# Substitutions in a minibinder against a response regulatory domain

The target is a response regulatory domain-containing protein from Acidobacteriota.

Target sequence: MSANGENRVTIFLVEEDDETRRPLVRNLRGDGYHVIIALDEEDALERVGGGGVSADLVLVNLVGKSAEEALVTGRRIRVHAKCDGHTPVVIVADKYGEDVEGTEANVGGNDWVLYLGEEPNQLRNLLARLLHRNGGR

Starting binder: PRSDRELAEKAVRIYRLVGEPPEGPDYEALLEEALSQFPEVREIVAEGGEERFRRLLEEEARR

This is the structural model for those sequences.
Amino acid sequence: MSANGENRVTIFLVEEDDETRRPLVRNLRGDGYHVIIALDEEDALERVGGGGVSADLVLVNLVGKSAEEALVTGRRIRVHAKCDGHTPVVIVADKYGEDVEGTEANVGGNDWVLYLGEEPNQLRNLLARLLHRNGGR
Amino acid sequence: PRSDRELAEKAVRIYRLVGEPPEGPDYEALLEEALSQFPEVREIVAEGGEERFRRLLEEEARR
């Protein structure tokens, strides 16, 4: 009896690499998120520039870009998509030292950088926390 | 052309990004995902390199 059409939380994902994008999108959709996909900053800005795009979180994974470059991209997307000035931006860092591995850092406002470590649930847990999708009652 | 180590590194990074929370590394799940995602892994296995590649996955997953 789940003809429930909806209150899906929407993630706006920027992911250029097809080998990563496919399993990432599958995993996010499997967790119940609606996922809007952009390949890079230009594609993303084009999608949000039409005005009909609403997102509850912007997730940027740009392999080969610095965390600073990816953060600029995520912030621009949030500005142009403007659903809520408090919409989280999450950057998946590409290169980083062991001292930050397995952590996330707030880098201003609702902007976050995720430094993946050995624990595979880091992204899932961060998204749930920022989007208030606790498994508790 | 990517080396086996580079391929294993990417497979592990994807697993960490989207993988399940096992009680320790689940090398069969890692290998199964790599087989489904990368034609090069299928070639490695077809040529008899599965055990060597599994060891590379184990090494990368521990880092």

All structures and binding outcomes here are computed predictions, with no affinity measurements behind them.

## Binder helices 1 and 4

Trial 1 makes R16K in helix 1, and predicted affinity increases. The starting binder cannot be placed reliably on the target, whereas the variant docks with K16 against target G117. Lysine keeps the positive charge, and its slimmer tip may fit this target loop more easily. The variant becomes the reference, the best design so far, on which the next substitution is made and judged.

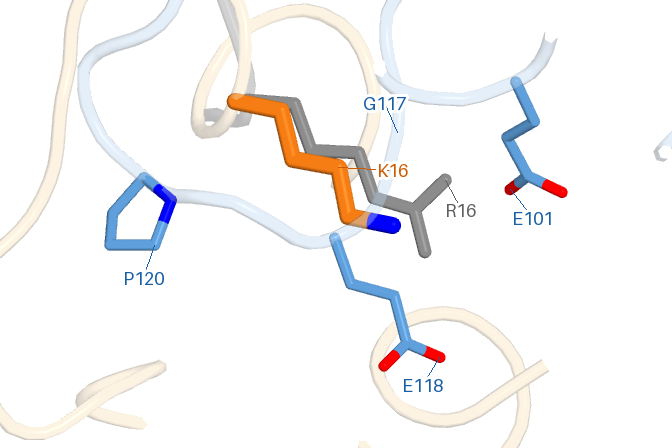
R16K with target E101, G117, E118 and P120; close-ups show the old side chain in gray, the new in orange and target residues in blue. In every panel, a dashed line is a polar contact in that particular model; a bond that most other predictions lack is treated as absent in the text.

In trial 2, A61Y in helix 4 brings a large predicted gain. Alanine has no persistent target contact, while tyrosine rests against target E118 and hydrogen-bonds to its backbone. Binder K16 and Q37 gain hydrogen bonds to the backbones of target G117 and E19, respectively, and binder R62 settles against E118. These additions apparently outweigh the packing lost between binder K10 and target E19, and between binder L17 and V18 and target L24. A61Y joins the reference.

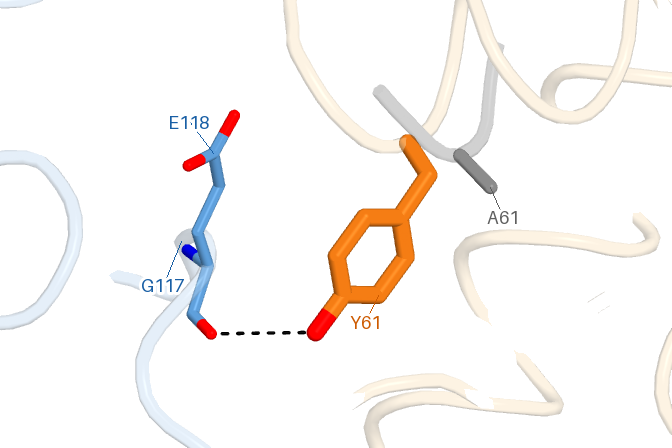
A61Y beside target G117 and E118.

Trial 3 tests L17R in helix 1, and predicted affinity is far lower. Leucine nestles against target V92 and L116; with arginine, no dependable binding mode emerges. This hydrophobic patch probably cannot compensate for stripping water from a charged group.

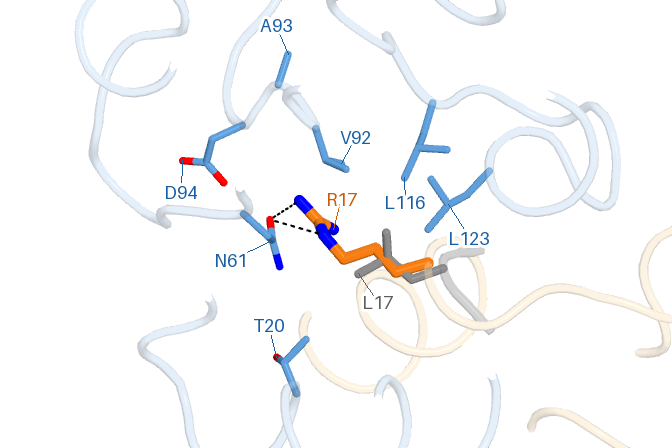
L17R among target T20, N61, V92, A93, D94, L116 and L123.

With I14T, also in helix 1, trial 4 gives a large predicted loss. Isoleucine lies against T20 and P23 on a target helix, but threonine only grazes these residues and E19. The smaller, more polar side chain likely covers this surface poorly.

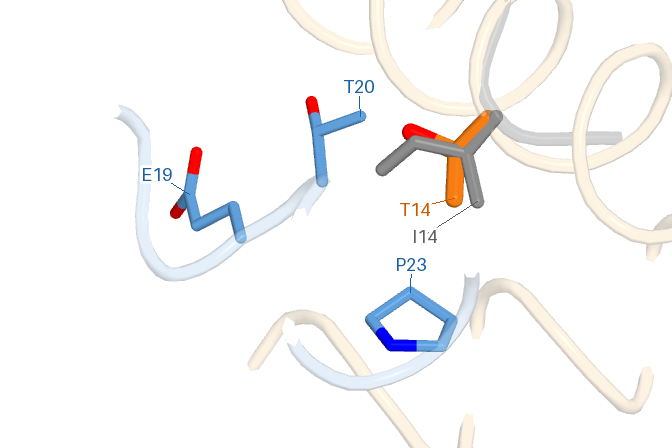
I14T facing target E19, T20 and P23.

## The loop after binder helix 1

Trial 5 introduces E20S, and the predicted effect is positive. Serine gives up glutamate's packing against target P120 but keeps the backbone hydrogen bond to target N121. Binder K10 regains its packing with target E19, and the binder V18 backbone now bonds to target R124. Removing a negative charge near target E118 and E119 may also help. The reference is now R16K+E20S+A61Y.

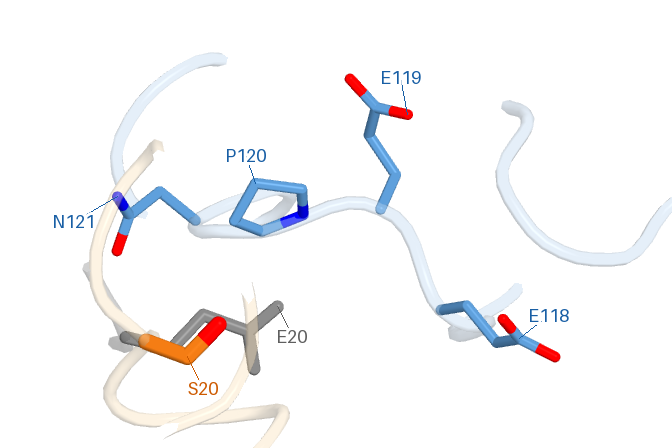
E20S with target E118, E119, P120 and N121.

E23D, in trial 6, leaves predicted affinity about the same. Neither residue engages the target consistently, so shortening the side chain while keeping its charge seems to matter little. The substitution is not retained.

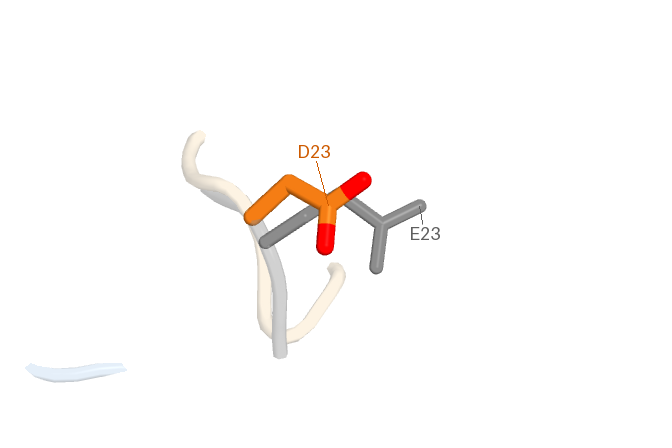
E23D, with no target residue near enough to draw.

Trial 7 makes G24E, and predicted affinity decreases sharply. Glycine has no lasting target contact, and glutamate merely brushes target P120. However, binder K10 loses its packing with target E19, and binder V18 its backbone bond to target R124. Glycine may permit a loop shape that supports these interactions indirectly.

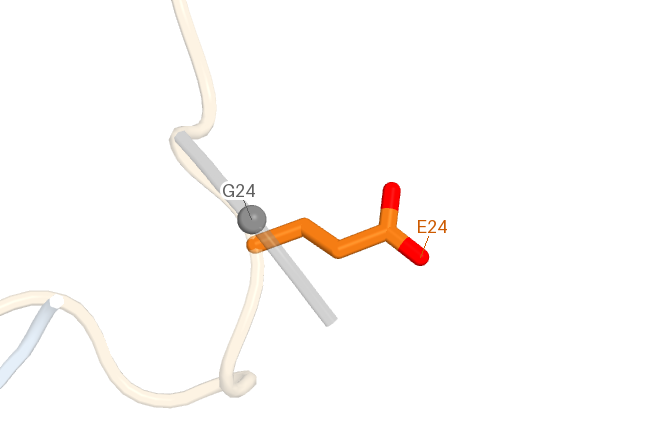
G24E, with no target residue within drawing range.

## Along binder helix 1

In trial 8, the K10Y variant is expected to be a much weaker binder. Lysine forms salt bridges with target D17 and E19 and leans on E19. Tyrosine hydrogen-bonds to and packs against the same residues, but it is neutral, suggesting that this acidic patch needs a complementary charge.

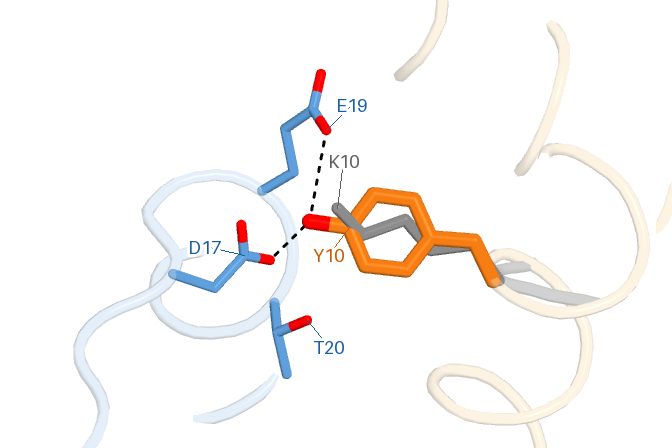
K10Y beside target D17, E19 and T20.

Trial 9 tests I14Q, and predicted affinity is lower. Glutamine keeps contact with target T20 and adds a hydrogen bond to the target E19 backbone, but no longer packs against P23. The bond from the binder S20 backbone to target N121 also disappears. As with threonine, a polar group seems a poor replacement for isoleucine's nonpolar bulk.

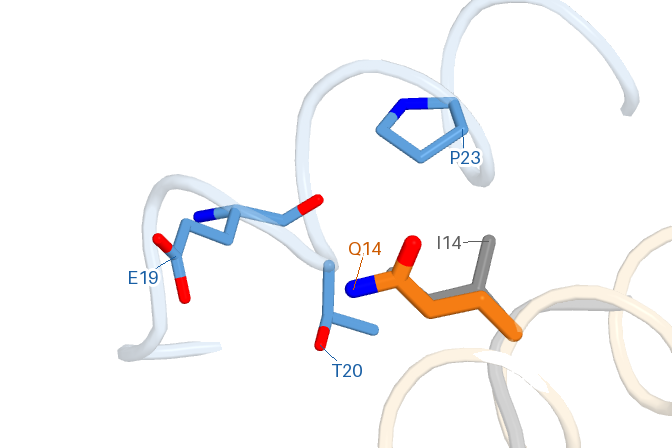
I14Q with target E19, T20 and P23.

The predicted effect of E9R in trial 10 is roughly neutral. Neither side chain holds a target contact, which probably explains why charge reversal is tolerated. Binder R13 gains packing against target L116 without evident benefit, and the reference keeps E9.

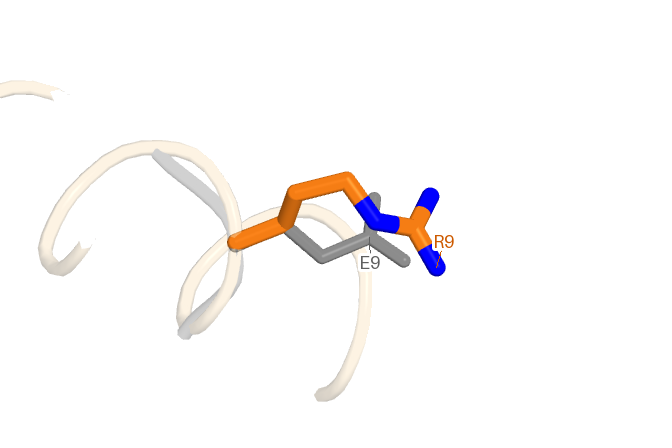
E9R, with no target residue close enough to show.

## Binder helices and flanking loops

Trial 11 places Y61R in helix 4, and the predicted effect is strongly negative. Tyrosine's packing and hydrogen bond to the target E118 backbone give way to a glancing contact, although arginine's charge might suit a glutamate. Binder E40 also ends up near target E19, possibly adding repulsion.

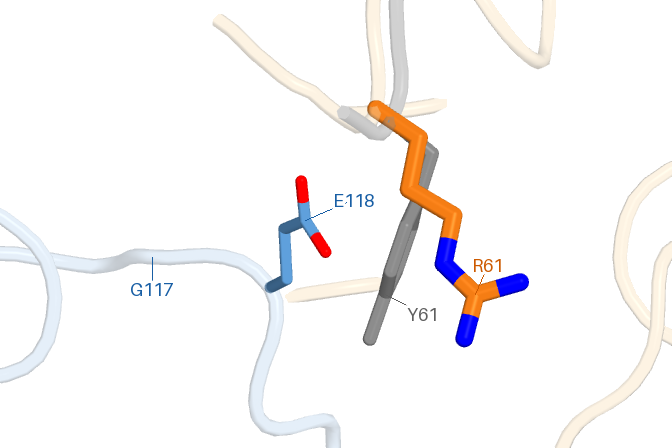
Y61R next to target G117 and E118.

P21L, in the loop after helix 1, produces a large predicted loss in trial 12. Proline only skims target P120, and leucine makes similarly faint contact with P120 and N121. Binder V18 gains packing against target L24 but loses its backbone bond to target R124. Proline's rigidity may help position the end of the helix.

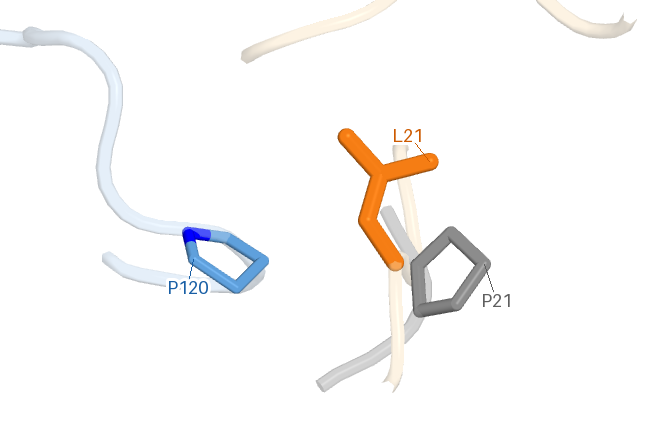
P21L near target P120.

Trial 13 makes R2Y in the N-terminal loop, and predicted affinity falls steeply. Arginine's salt bridge with target E19 is replaced by marginal contact with target D17, and binder Q37 loses its hydrogen bond to the E19 backbone. Here too, the acidic patch appears to prefer a positive partner.

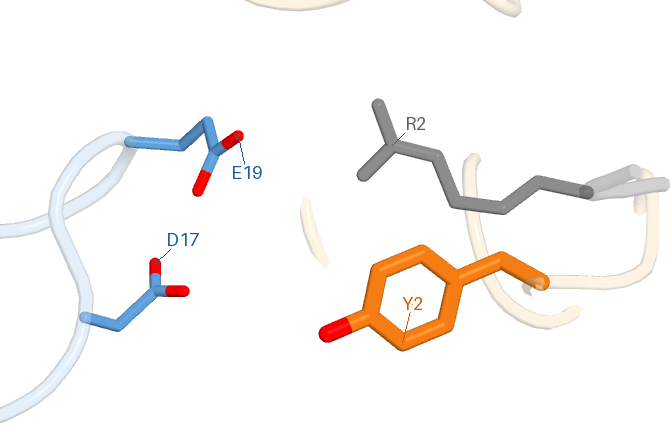
R2Y with target D17 and E19.

With Y61L in helix 4, trial 14 yields far lower predicted affinity. Leucine scarcely reaches target E118 and has no hydroxyl to bond with its backbone. Binder Y15 gains packing against target P120, while binder K10 loses its packing with target E19. Together with alanine and arginine, this suggests that the site rewards tyrosine's combination of ring and polar tip.

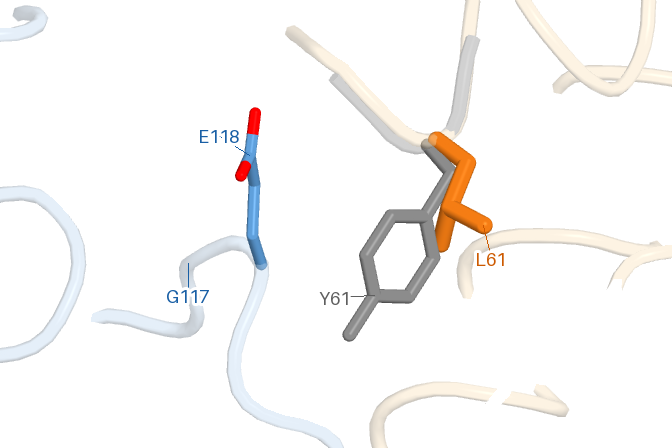
Y61L alongside target G117 and E118.

Trial 15 puts V18E at the end of helix 1, and the variant is expected to be a far weaker binder. Valine sits against target N27 while its backbone hydrogen-bonds to N27 and R124. Glutamate instead forms a salt bridge with target R29, and the binder docks differently. The new ion pair apparently cannot make up for the original arrangement.

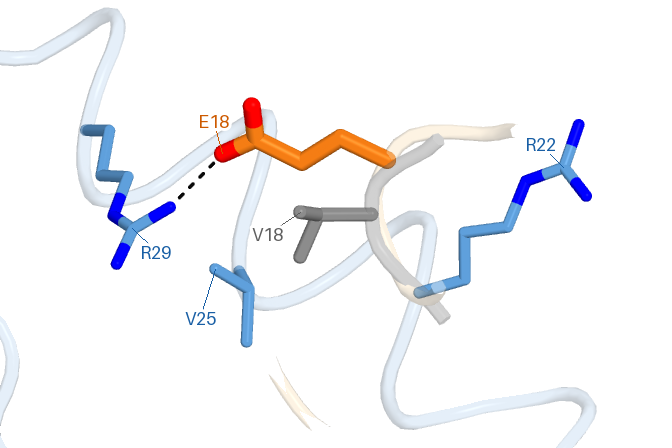
V18E with target R22, V25 and R29, the old binder overlaid on the new pose.

In trial 16, K10R in helix 1 lowers predicted affinity. Arginine preserves the salt bridges with target D17 and E19 but lacks lysine's packing against E19. The loss is milder than with tyrosine, consistent with both charge and side-chain fit contributing.

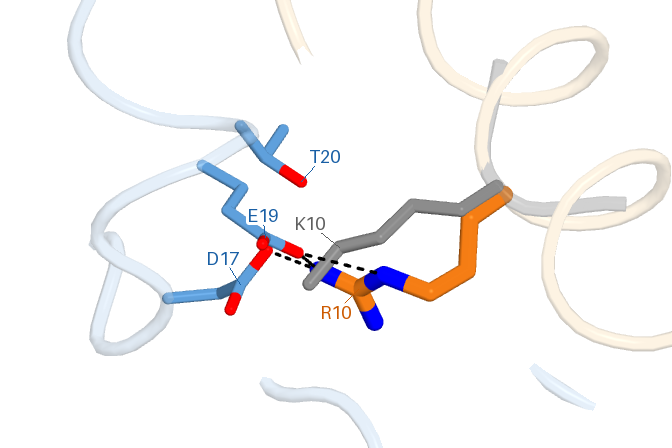
K10R facing target D17, E19 and T20.

Trial 17 makes G19V just after helix 1, and the predicted loss is large. Glycine lightly touches target N121, whereas valine has no stable target contact. As with P21L, binder V18 trades its backbone bond to target R124 for packing against target L24. A branched residue may disfavor the turn that glycine allows.

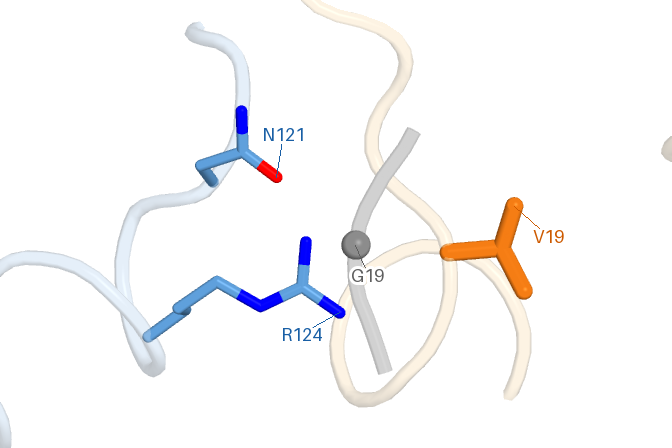
G19V near target N121 and R124.

## The interface as a whole

The best design is R16K+E20S+A61Y, with far higher predicted affinity than the start and a confidently modelled interface.

Final binder: PRSDRELAEKAVRIYKLVGSPPEGPDYEALLEEALSQFPEVREIVAEGGEERFRRLLEEEYRR

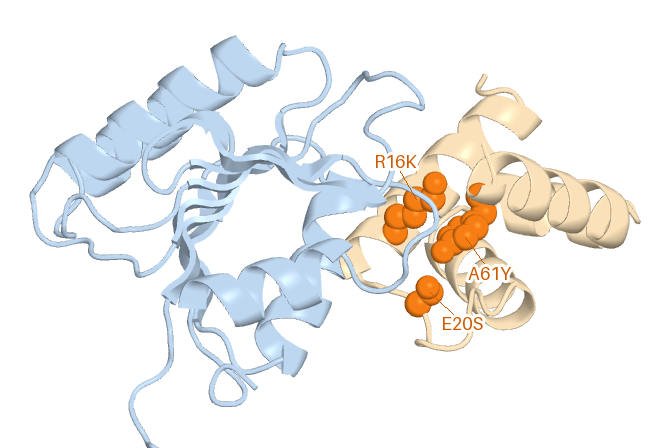
The final complex, with the target in pale blue, the binder in pale orange and side chains that differ from the start as orange spheres.

The predictions favor a nonpolar face on binder helix 1: I14 against target T20 and P23, L17 against target V92 and L116, and V18 against target N27. Beside it, they favor positive residues at the target's acidic patch, with binder R2 pairing with E19, and lysine in preference to arginine at position 10 pairing with D17 and E19.

The target loop from L116 to N121 is best matched by lysine at binder position 16, serine at 20 and tyrosine at 61, with R62 alongside. Other modelled contacts, untested by substitution, link binder R13 to target N61 and A93, binder E33 to target R26, and binder Q37 and F38 to target E19.

The predictions disfavor polar or charged replacements on the nonpolar face, tyrosine in place of binder R2 or K10, and arginine or leucine in place of Y61. They also favor keeping binder G19, P21 and G24, which contribute little direct contact but probably position the V18 backbone for its hydrogen bond to target R124.